# A nanobody against a HigA family antidote protein

The surface covered by this nanobody consists of the target's N-terminal strand, the glutamate-rich helical stretch that follows it, and a neighbouring patch of nonpolar side chains. The target is a HigA family addiction module antidote protein from Oxalobacteraceae, and the sequence shown may be a single domain of it.

Target sequence: MITMHPGEYLSEVYLEPLGMTQSDLAKRLQVDKSSVSRVISGKADLSAEMAVRLSNVFDLSAEAWMEMQATHSLMLARKSFAVVKLFRTQR

Starting nanobody: QVQLQESGGGLVQPGGSLRLSCAASGFTFSKAWMSWVRQAPGEGREWVSYILRSSGKTYYADSVKGRFTIARDNVKNTLYLLMDSLKSDDTAVYYCARLTPWNLKDFGNEEGVVWGQGTQVTVSS

The two are predicted to dock like this:
């Protein structure tokens, strides 16, 4: 399954088409530019607080931002599944 | 009038190579997120690869990573899929697709996706 990190979605769908810089976005969100930069680069997960702030600037709900982050995080976790099961599966 | 036309499919032996092309018309190709999707007989659609419009970054399903390369030529309005080291599991109809923001947010949401007619790739010894 293919997913996109919310930071890349933010950059591709909103920032680039609108000609908005990361600095412009940080001002609108009332956060440090470093917080925006880390989310866009994929170095930081998109937090619930950031999702709410983004929903006040753009036309995507906080819930949609969080769903995107969750889907991406789960995709990455499934690739690194190495835990030996403690119990028999019912499958 | 938006149209996507795939070509380059065919019969190939395991270990072989193919190059798929997708000619696009009726929209501004350079401003589109583009993808390849495949469907094997009796199976659902599998997202194979996509390429972003702004950064040009490419993404691949784990099943094809290292073997397939997506590329775009914004001058010729053409999307490519270069397939190397083909396996029998790669046998499918391959579709070119134009993505939407909804689709990028959730690849299970195909609302507004524009599809080509598909080209058959068969890998058989």
């Amino acid at each position: 399954m293919i997913t996109m990190h919310p930071g890349e979605y933010l950059s591709e769908v909103y920032l680039e088409p609108l000609g908005m810089t990361q600095s412009d976005l940080a001002k609108r969100l009332q956060v440090d530019k470093s917080s925006v930069s880390r989310v866009i680069s994929g170095k930081a997960d998109l937090s619930a607080e950031m999702a709410v702030r983004l929903s006040n600037v753009f036309d995507l709900s906080a819930e949609a931002w969080m769903e995107m982050q969750a889907t991406h995080s789960l995709m990455l976790a499934r690739k690194s599944f190495a835990v030996v099961k403690l119990f028999r599966t019912q499958r | 009038q938006v149209q996507l036309q795939e070509s380059g499919g065919g019969l190939v032996q395991p270990g072989g190579s193919l190059r798929l092309s997708c000619a696009a018309s009726g929209f501004t190709f350079s401003k589109a997120w583009m993808s390849w999707v495949r469907q094997a007989p009796g199976e659902g659609r599998e997202w194979v690869s996509y390429i972003l419009r702004s950064s040009g970054k490419t993404y691949y399903a784990d099943s094809v990573k290292g073997r397939f390369t997506i590329a775009r030529d914004n001058v010729k309005n053409t999307l490519y899929l270069l397939m190397d080291s083909l396996k029998s599991d790669d046998t499918a109809v391959y579709y070119c697709a134009r993505l939407t923001p909804w689709n990028l947010k959730d690849f299970g949401n195909e609302e507004g996706v524009v599809w080509g007619q598909g080209t058959q790739v068969t890998v058989s010894s």

All structures and outcomes described here are computed predictions, plausible but untested by experiment. Each step changes the running best and is compared with it. Nanobody numbering is sequential and follows no antibody scheme.

## CDR2 and the acidic helix

The first step puts phenylalanine in place of binder Tyr59. The variant's predicted affinity, set against the starting design, comes out about even. Tyrosine rests against target Glu8 and hydrogen-bonds to it, whereas phenylalanine, lacking the hydroxyl, makes no lasting contact. That bond appears dispensable here, and the starting design is retained.

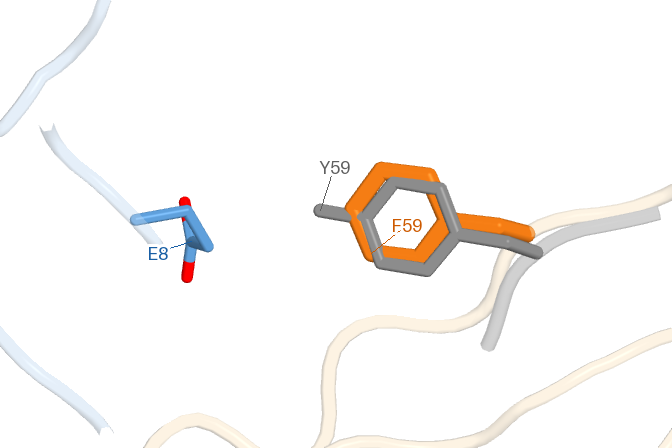
Phenylalanine in place of binder Tyr59 near target Glu8, with the old side chain gray, the new one orange and target residues blue. The close-ups each come from a single predicted structure, whose polar contacts are dashed; a bond that most other predictions lack is treated as absent in the text.

Our model suggests that lysine in place of binder Ser55 has little effect on recognition of the target. The serine's hydrogen bonds to target Glu12 disappear, and lysine finds no stable partner despite the nearby acids. Binder Ser54 gains a bond to Glu12, which may compensate. The change is not kept.

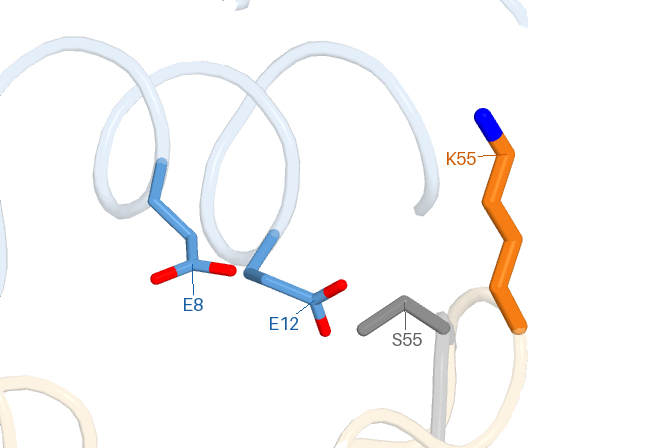
Lysine in place of binder Ser55, with target Glu8 and Glu12.

The next step combines leucine in place of binder Tyr50, tyrosine in place of Ser54, arginine in place of Lys57 and histidine in place of Phe107. The predicted binding outcome is a gain, and this variant becomes the running best.

Tyr54 gives up a hydrogen bond to target Glu16 but lies across Glu12, Glu16 and Pro17, where a ring can cover the nonpolar parts of those side chains. Arg57 keeps the salt bridge to target Glu8 and adds packing. Leu50 touches target Ile2 but loses Met4 and the bond to the Thr3 backbone. His107 trades packing on target Thr3 for a bond to the Ile2 backbone, and binder Tyr59 also reaches Ile2. This step alone cannot apportion the credit.

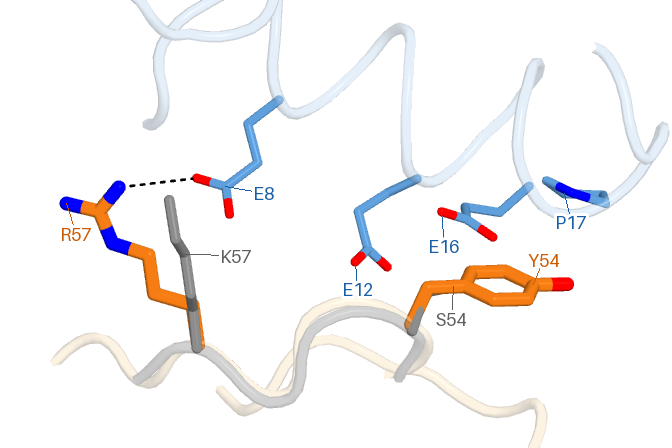
Tyrosine in place of binder Ser54 and arginine in place of Lys57, with target Glu8, Glu12, Glu16 and Pro17.

## CDR3 and CDR2 around the target's N-terminal region

The binder is altered by tryptophan in place of Pro101. Its modelled grip on the target is thereby loosened, so proline stays. Tryptophan keeps contact with target Val13 and leans on Tyr9, but the backbone hydrogen bond to Tyr9 is lost. The bulky ring may shift a loop that proline holds in position.

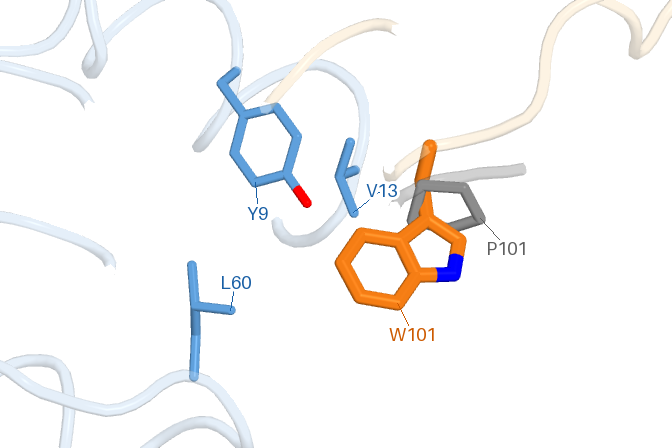
Tryptophan in place of binder Pro101, with target Tyr9, Val13 and Leu60.

With histidine in place of binder Gly56 and aspartate in place of His107, predicted affinity comes out far behind the running best. Gly56 has no lasting target contact, while His107 engages target Ile2. The variant cannot be placed reliably, so its contacts are unknown. A charge beside Ile2 or lost glycine flexibility could be responsible.

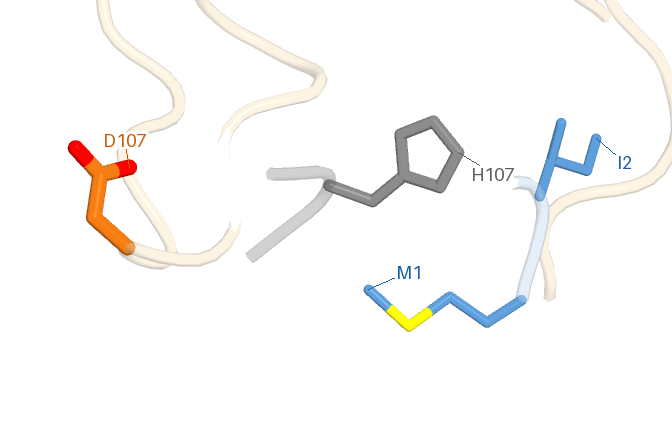
Aspartate in place of binder His107, overlaid on the earlier pose beside target Met1 and Ile2.

Our model suggests that serine in place of binder Tyr54, together with serine in place of Asn109, greatly hinders recognition. No dependable binding geometry emerges. The ring covering target Glu12, Glu16 and Pro17 is removed, while Asn109, which makes no persistent target contact, could matter indirectly.

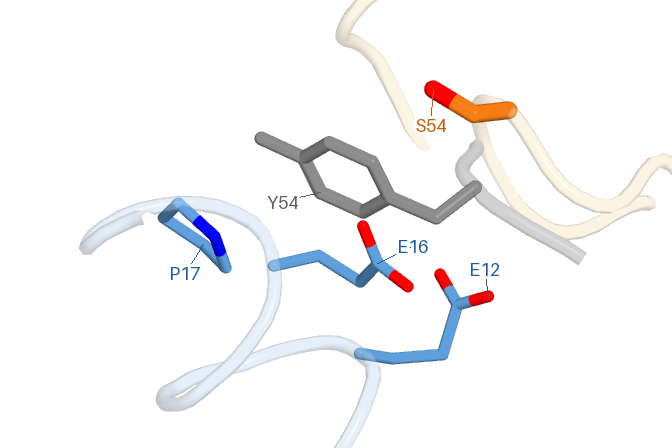
Serine in place of binder Tyr54, overlaid on the earlier pose beside target Glu12, Glu16 and Pro17.

The computed binding outcome for histidine in place of binder Leu52 and arginine in place of Ser55 is a large loss. In the running best, Leu52 nestles among target Met4, Glu8 and Glu12, and Ser55 hydrogen-bonds to both glutamates. The variant's placement is uncertain, but crowding may outweigh any attraction between arginine and the acids.

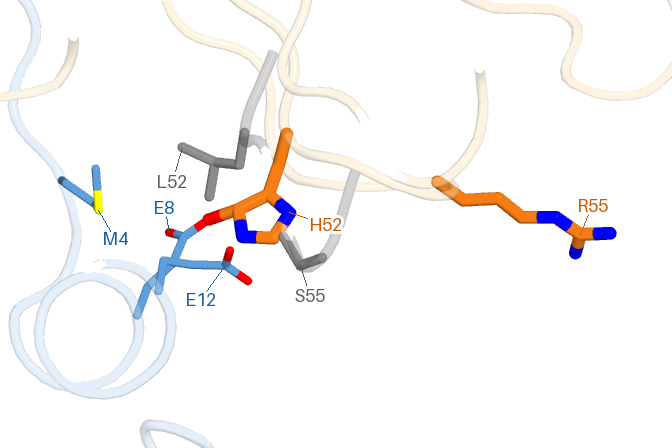
Histidine in place of binder Leu52 and arginine in place of Ser55, with target Met4, Glu8 and Glu12.

The binder next receives histidine in place of Tyr54 and leucine in place of Gly56. Its predicted grip is greatly loosened, and the model settles on no clear complex. Histidine offers the target helix a smaller ring and leucine may strain the CDR2 turn, but their effects cannot be separated.

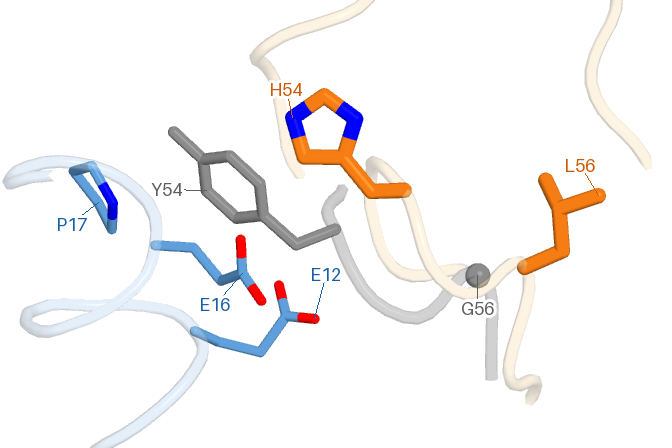
Histidine in place of binder Tyr54 and leucine in place of Gly56, overlaid on the earlier pose beside target Glu12, Glu16 and Pro17.

With phenylalanine in place of binder Leu104, expected affinity falls far behind the running best. Leucine fits against target Met4 and Tyr9, whereas the variant has no trustworthy pose. Both side chains are hydrophobic, so the likely difficulty is the ring's size and shape.

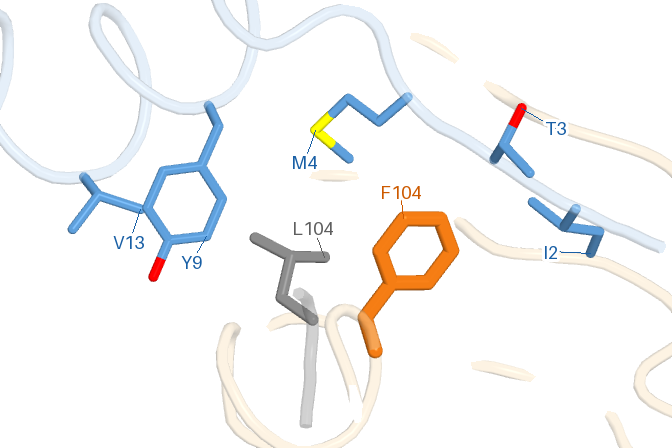
Phenylalanine in place of binder Leu104, with target Ile2, Thr3, Met4, Tyr9 and Val13.

Another step combines lysine in place of binder Arg57, leucine in place of Trp102, tyrosine in place of Lys105 and proline in place of His107. Our model suggests that recognition is essentially unaffected, and the running best remains the design from the third step.

Lys57 preserves the salt bridge to target Glu8, and position 102 only grazes the target with either residue. Tyr105 leaves target Leu60 but reaches Ala64 and hydrogen-bonds to Glu67. Pro107 loses hold of target Ile2, while binder Trp47 meets target Met1. These gains and losses may cancel.

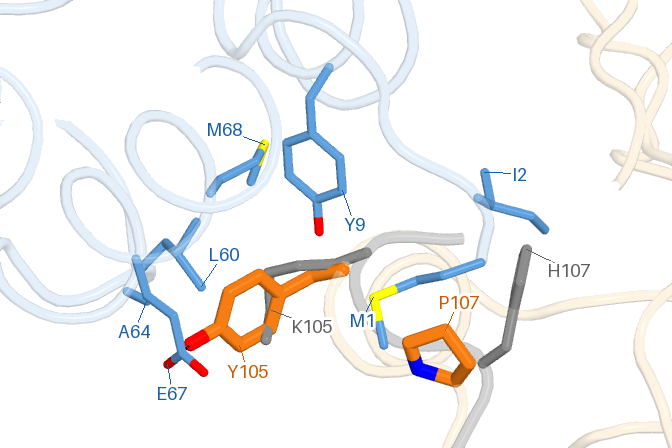
Tyrosine in place of binder Lys105 and proline in place of His107, with target Met1, Ile2, Tyr9, Leu60, Ala64, Glu67 and Met68.

## Around target Glu12 and Tyr9

The predicted binding outcome for valine in place of binder Arg53 is a gain, and the change is carried forward. Both residues bond to target Glu12 through their backbone, and binder Ser55 loses a bond to that glutamate. The contacts do not explain the improvement.

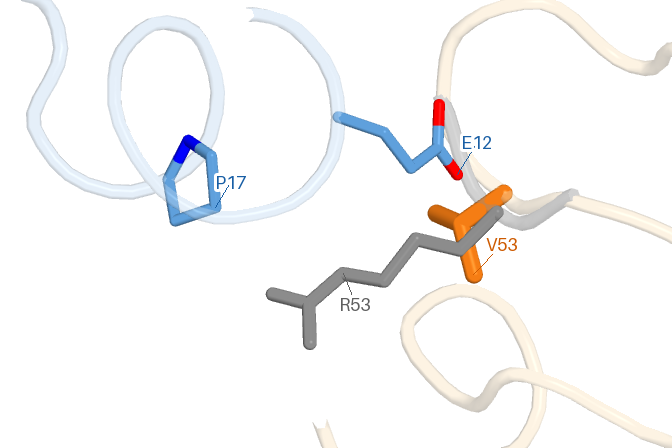
Valine in place of binder Arg53, with target Glu12 and Pro17.

The binder is altered by glycine in place of Leu52, asparagine in place of Tyr54, histidine in place of Lys105 and leucine in place of His107. Its computed grip is much looser. Gly52 loses all the leucine's packing, Asn54 retains only target Glu16, His105 loses target Ala64, and Leu107 lacks the bond to target Ile2. Binder Trp33 and Val53 also lose their bonds to target Glu12. New contacts elsewhere, including a salt bridge from binder Asp62 to target Lys79, apparently cannot compensate.

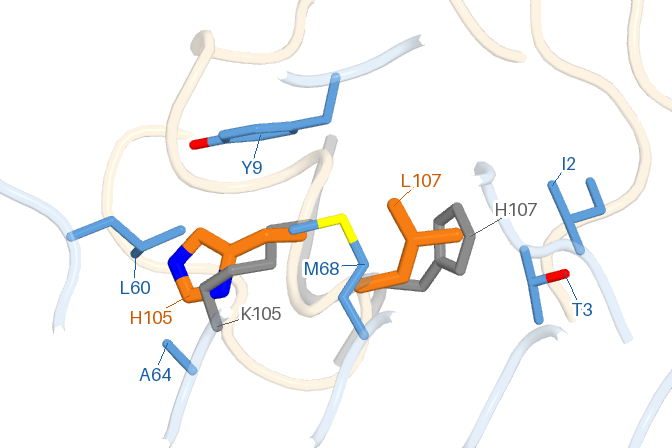
Histidine in place of binder Lys105 and leucine in place of His107, with target Ile2, Thr3, Tyr9, Leu60, Ala64 and Met68.

With serine in place of binder Tyr54 as the only change, predicted affinity comes out behind the running best. The backbone bond to target Glu12 survives, as does contact with Glu16, but packing on Glu12 and Pro17 is lost. This isolates a contribution from the tyrosine, probably its broad coverage of the helix.

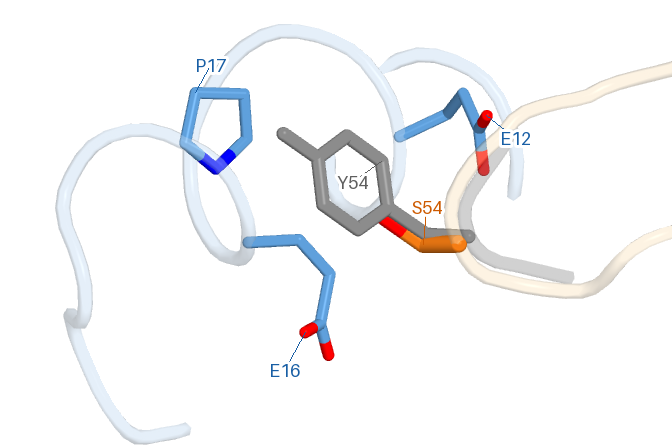
Serine in place of binder Tyr54, with target Glu12, Glu16 and Pro17.

Our model suggests that valine in place of binder Leu104 hinders recognition. The shorter side chain reaches target Met4 but not Tyr9. Some contacts form elsewhere, yet binder Pro101 and Trp33 lose their bonds to target Tyr9 and Glu12, respectively. Since phenylalanine also fares worse, this site seems to suit leucine's intermediate size.

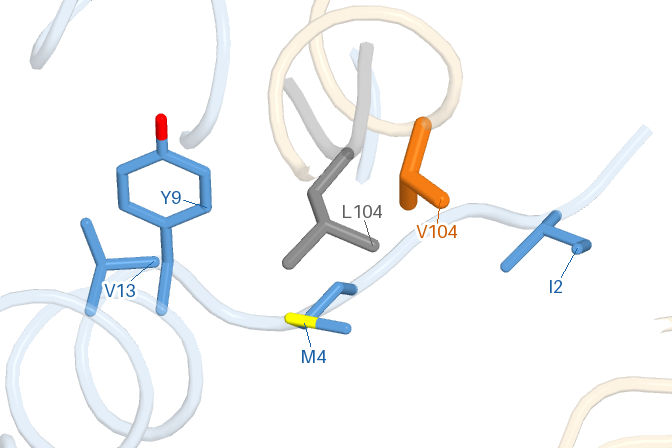
Valine in place of binder Leu104, with target Ile2, Met4, Tyr9 and Val13.

For glycine in place of binder Val53 and isoleucine in place of Pro101, the modelled binding outcome is a large loss. The original residues make backbone bonds to target Glu12 and Tyr9, and the variant finds no convincing arrangement. Both changes could make their loops more flexible.

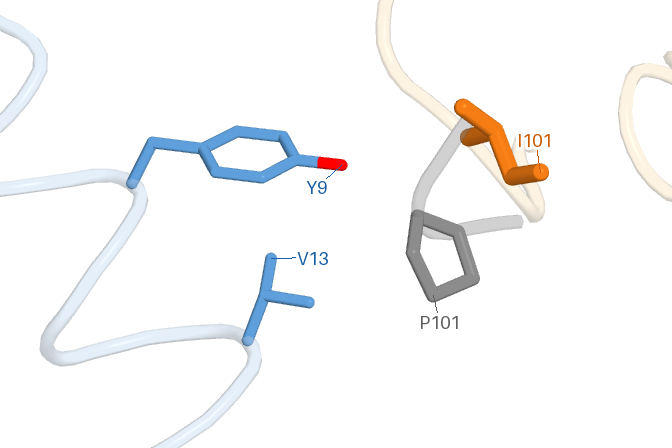
Isoleucine in place of binder Pro101, with target Tyr9 and Val13.

## The strand around target Ile2

The binder takes isoleucine in place of Leu50 and phenylalanine in place of His107. Its predicted grip is tightened, and both changes are kept. Leu50 only skims target Ile2 and Met4 in the running best, whereas Ile50 sits against Ile2. Phe107, the starting residue, gives up histidine's hydrogen bond but covers target Ile2 and Thr3. Binder Asp62 also gains a salt bridge to target Lys79. Better nonpolar packing is a plausible cause, though neither change is tested alone.

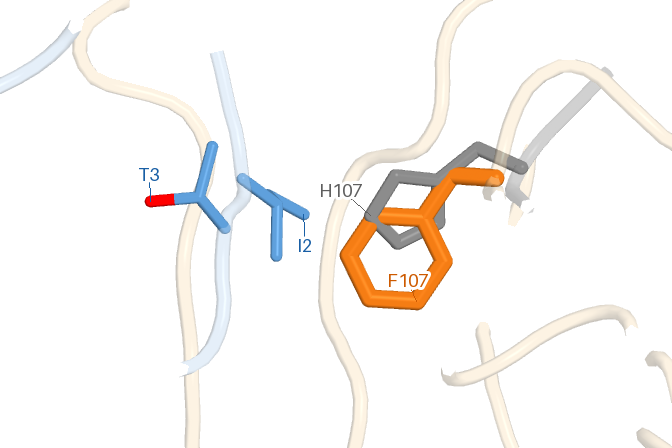
Phenylalanine in place of binder His107, with target Ile2 and Thr3.

With serine in place of binder Tyr59 and phenylalanine in place of Pro101, computed affinity comes out far behind the running best. Tyr59 spans target Ile2, Met4 and Glu8, while serine scarcely reaches Ile2. Phe101 preserves the proline's contacts, but binder Trp102 loses target Leu60. Lost packing at position 59 is a likely contributor, although replacing the proline may also be costly.

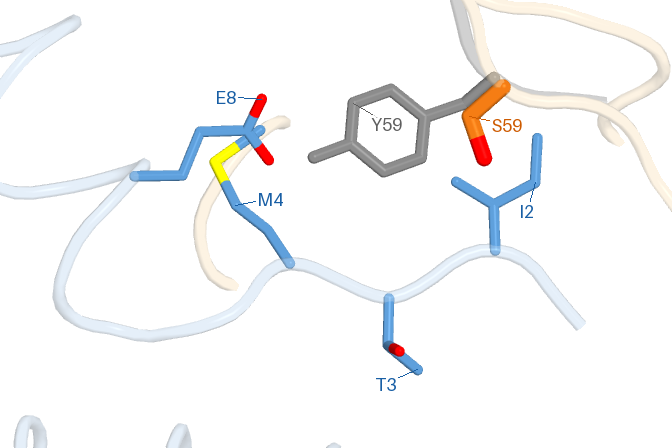
Serine in place of binder Tyr59, with target Ile2, Thr3, Met4 and Glu8.

## The interface as a whole

The best design overall differs from the start by Ile50, Val53, Tyr54 and Arg57. It is predicted to bind far better than the starting nanobody, with moderate confidence in the modelled interface.

Final nanobody: QVQLQESGGGLVQPGGSLRLSCAASGFTFSKAWMSWVRQAPGEGREWVSIILVYSGRTYYADSVKGRFTIARDNVKNTLYLLMDSLKSDDTAVYYCARLTPWNLKDFGNEEGVVWGQGTQVTVSS

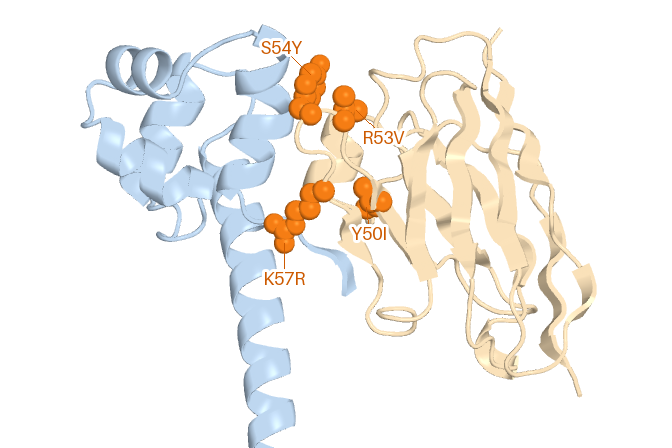
The final complex, with the target pale blue, the binder pale orange and side chains that differ from the start as orange spheres.

The predictions favor a binder that packs closely against this target, even over its acidic helix. The clearest preferences are tyrosine at binder position 54 over target Glu12, Glu16 and Pro17, leucine at 104 against target Met4 and Tyr9, proline at 101 beside target Tyr9 and Val13, and valine over arginine at 53. Combined changes give weaker support to nonpolar Ile50 and Phe107 on target Ile2, to Leu52 and to an aromatic residue at 59. Binder Trp33 bonds to target Glu12, and either arginine or lysine at 57 pairs with target Glu8.

The predictions disfavor resizing binder Leu104, putting bulk at 101 or shrinking Tyr54. Less certainly, they argue against replacing Gly56 or placing an acid at 107. Extra positive charge at binder position 55 brings no predicted benefit, despite the target glutamates beside it.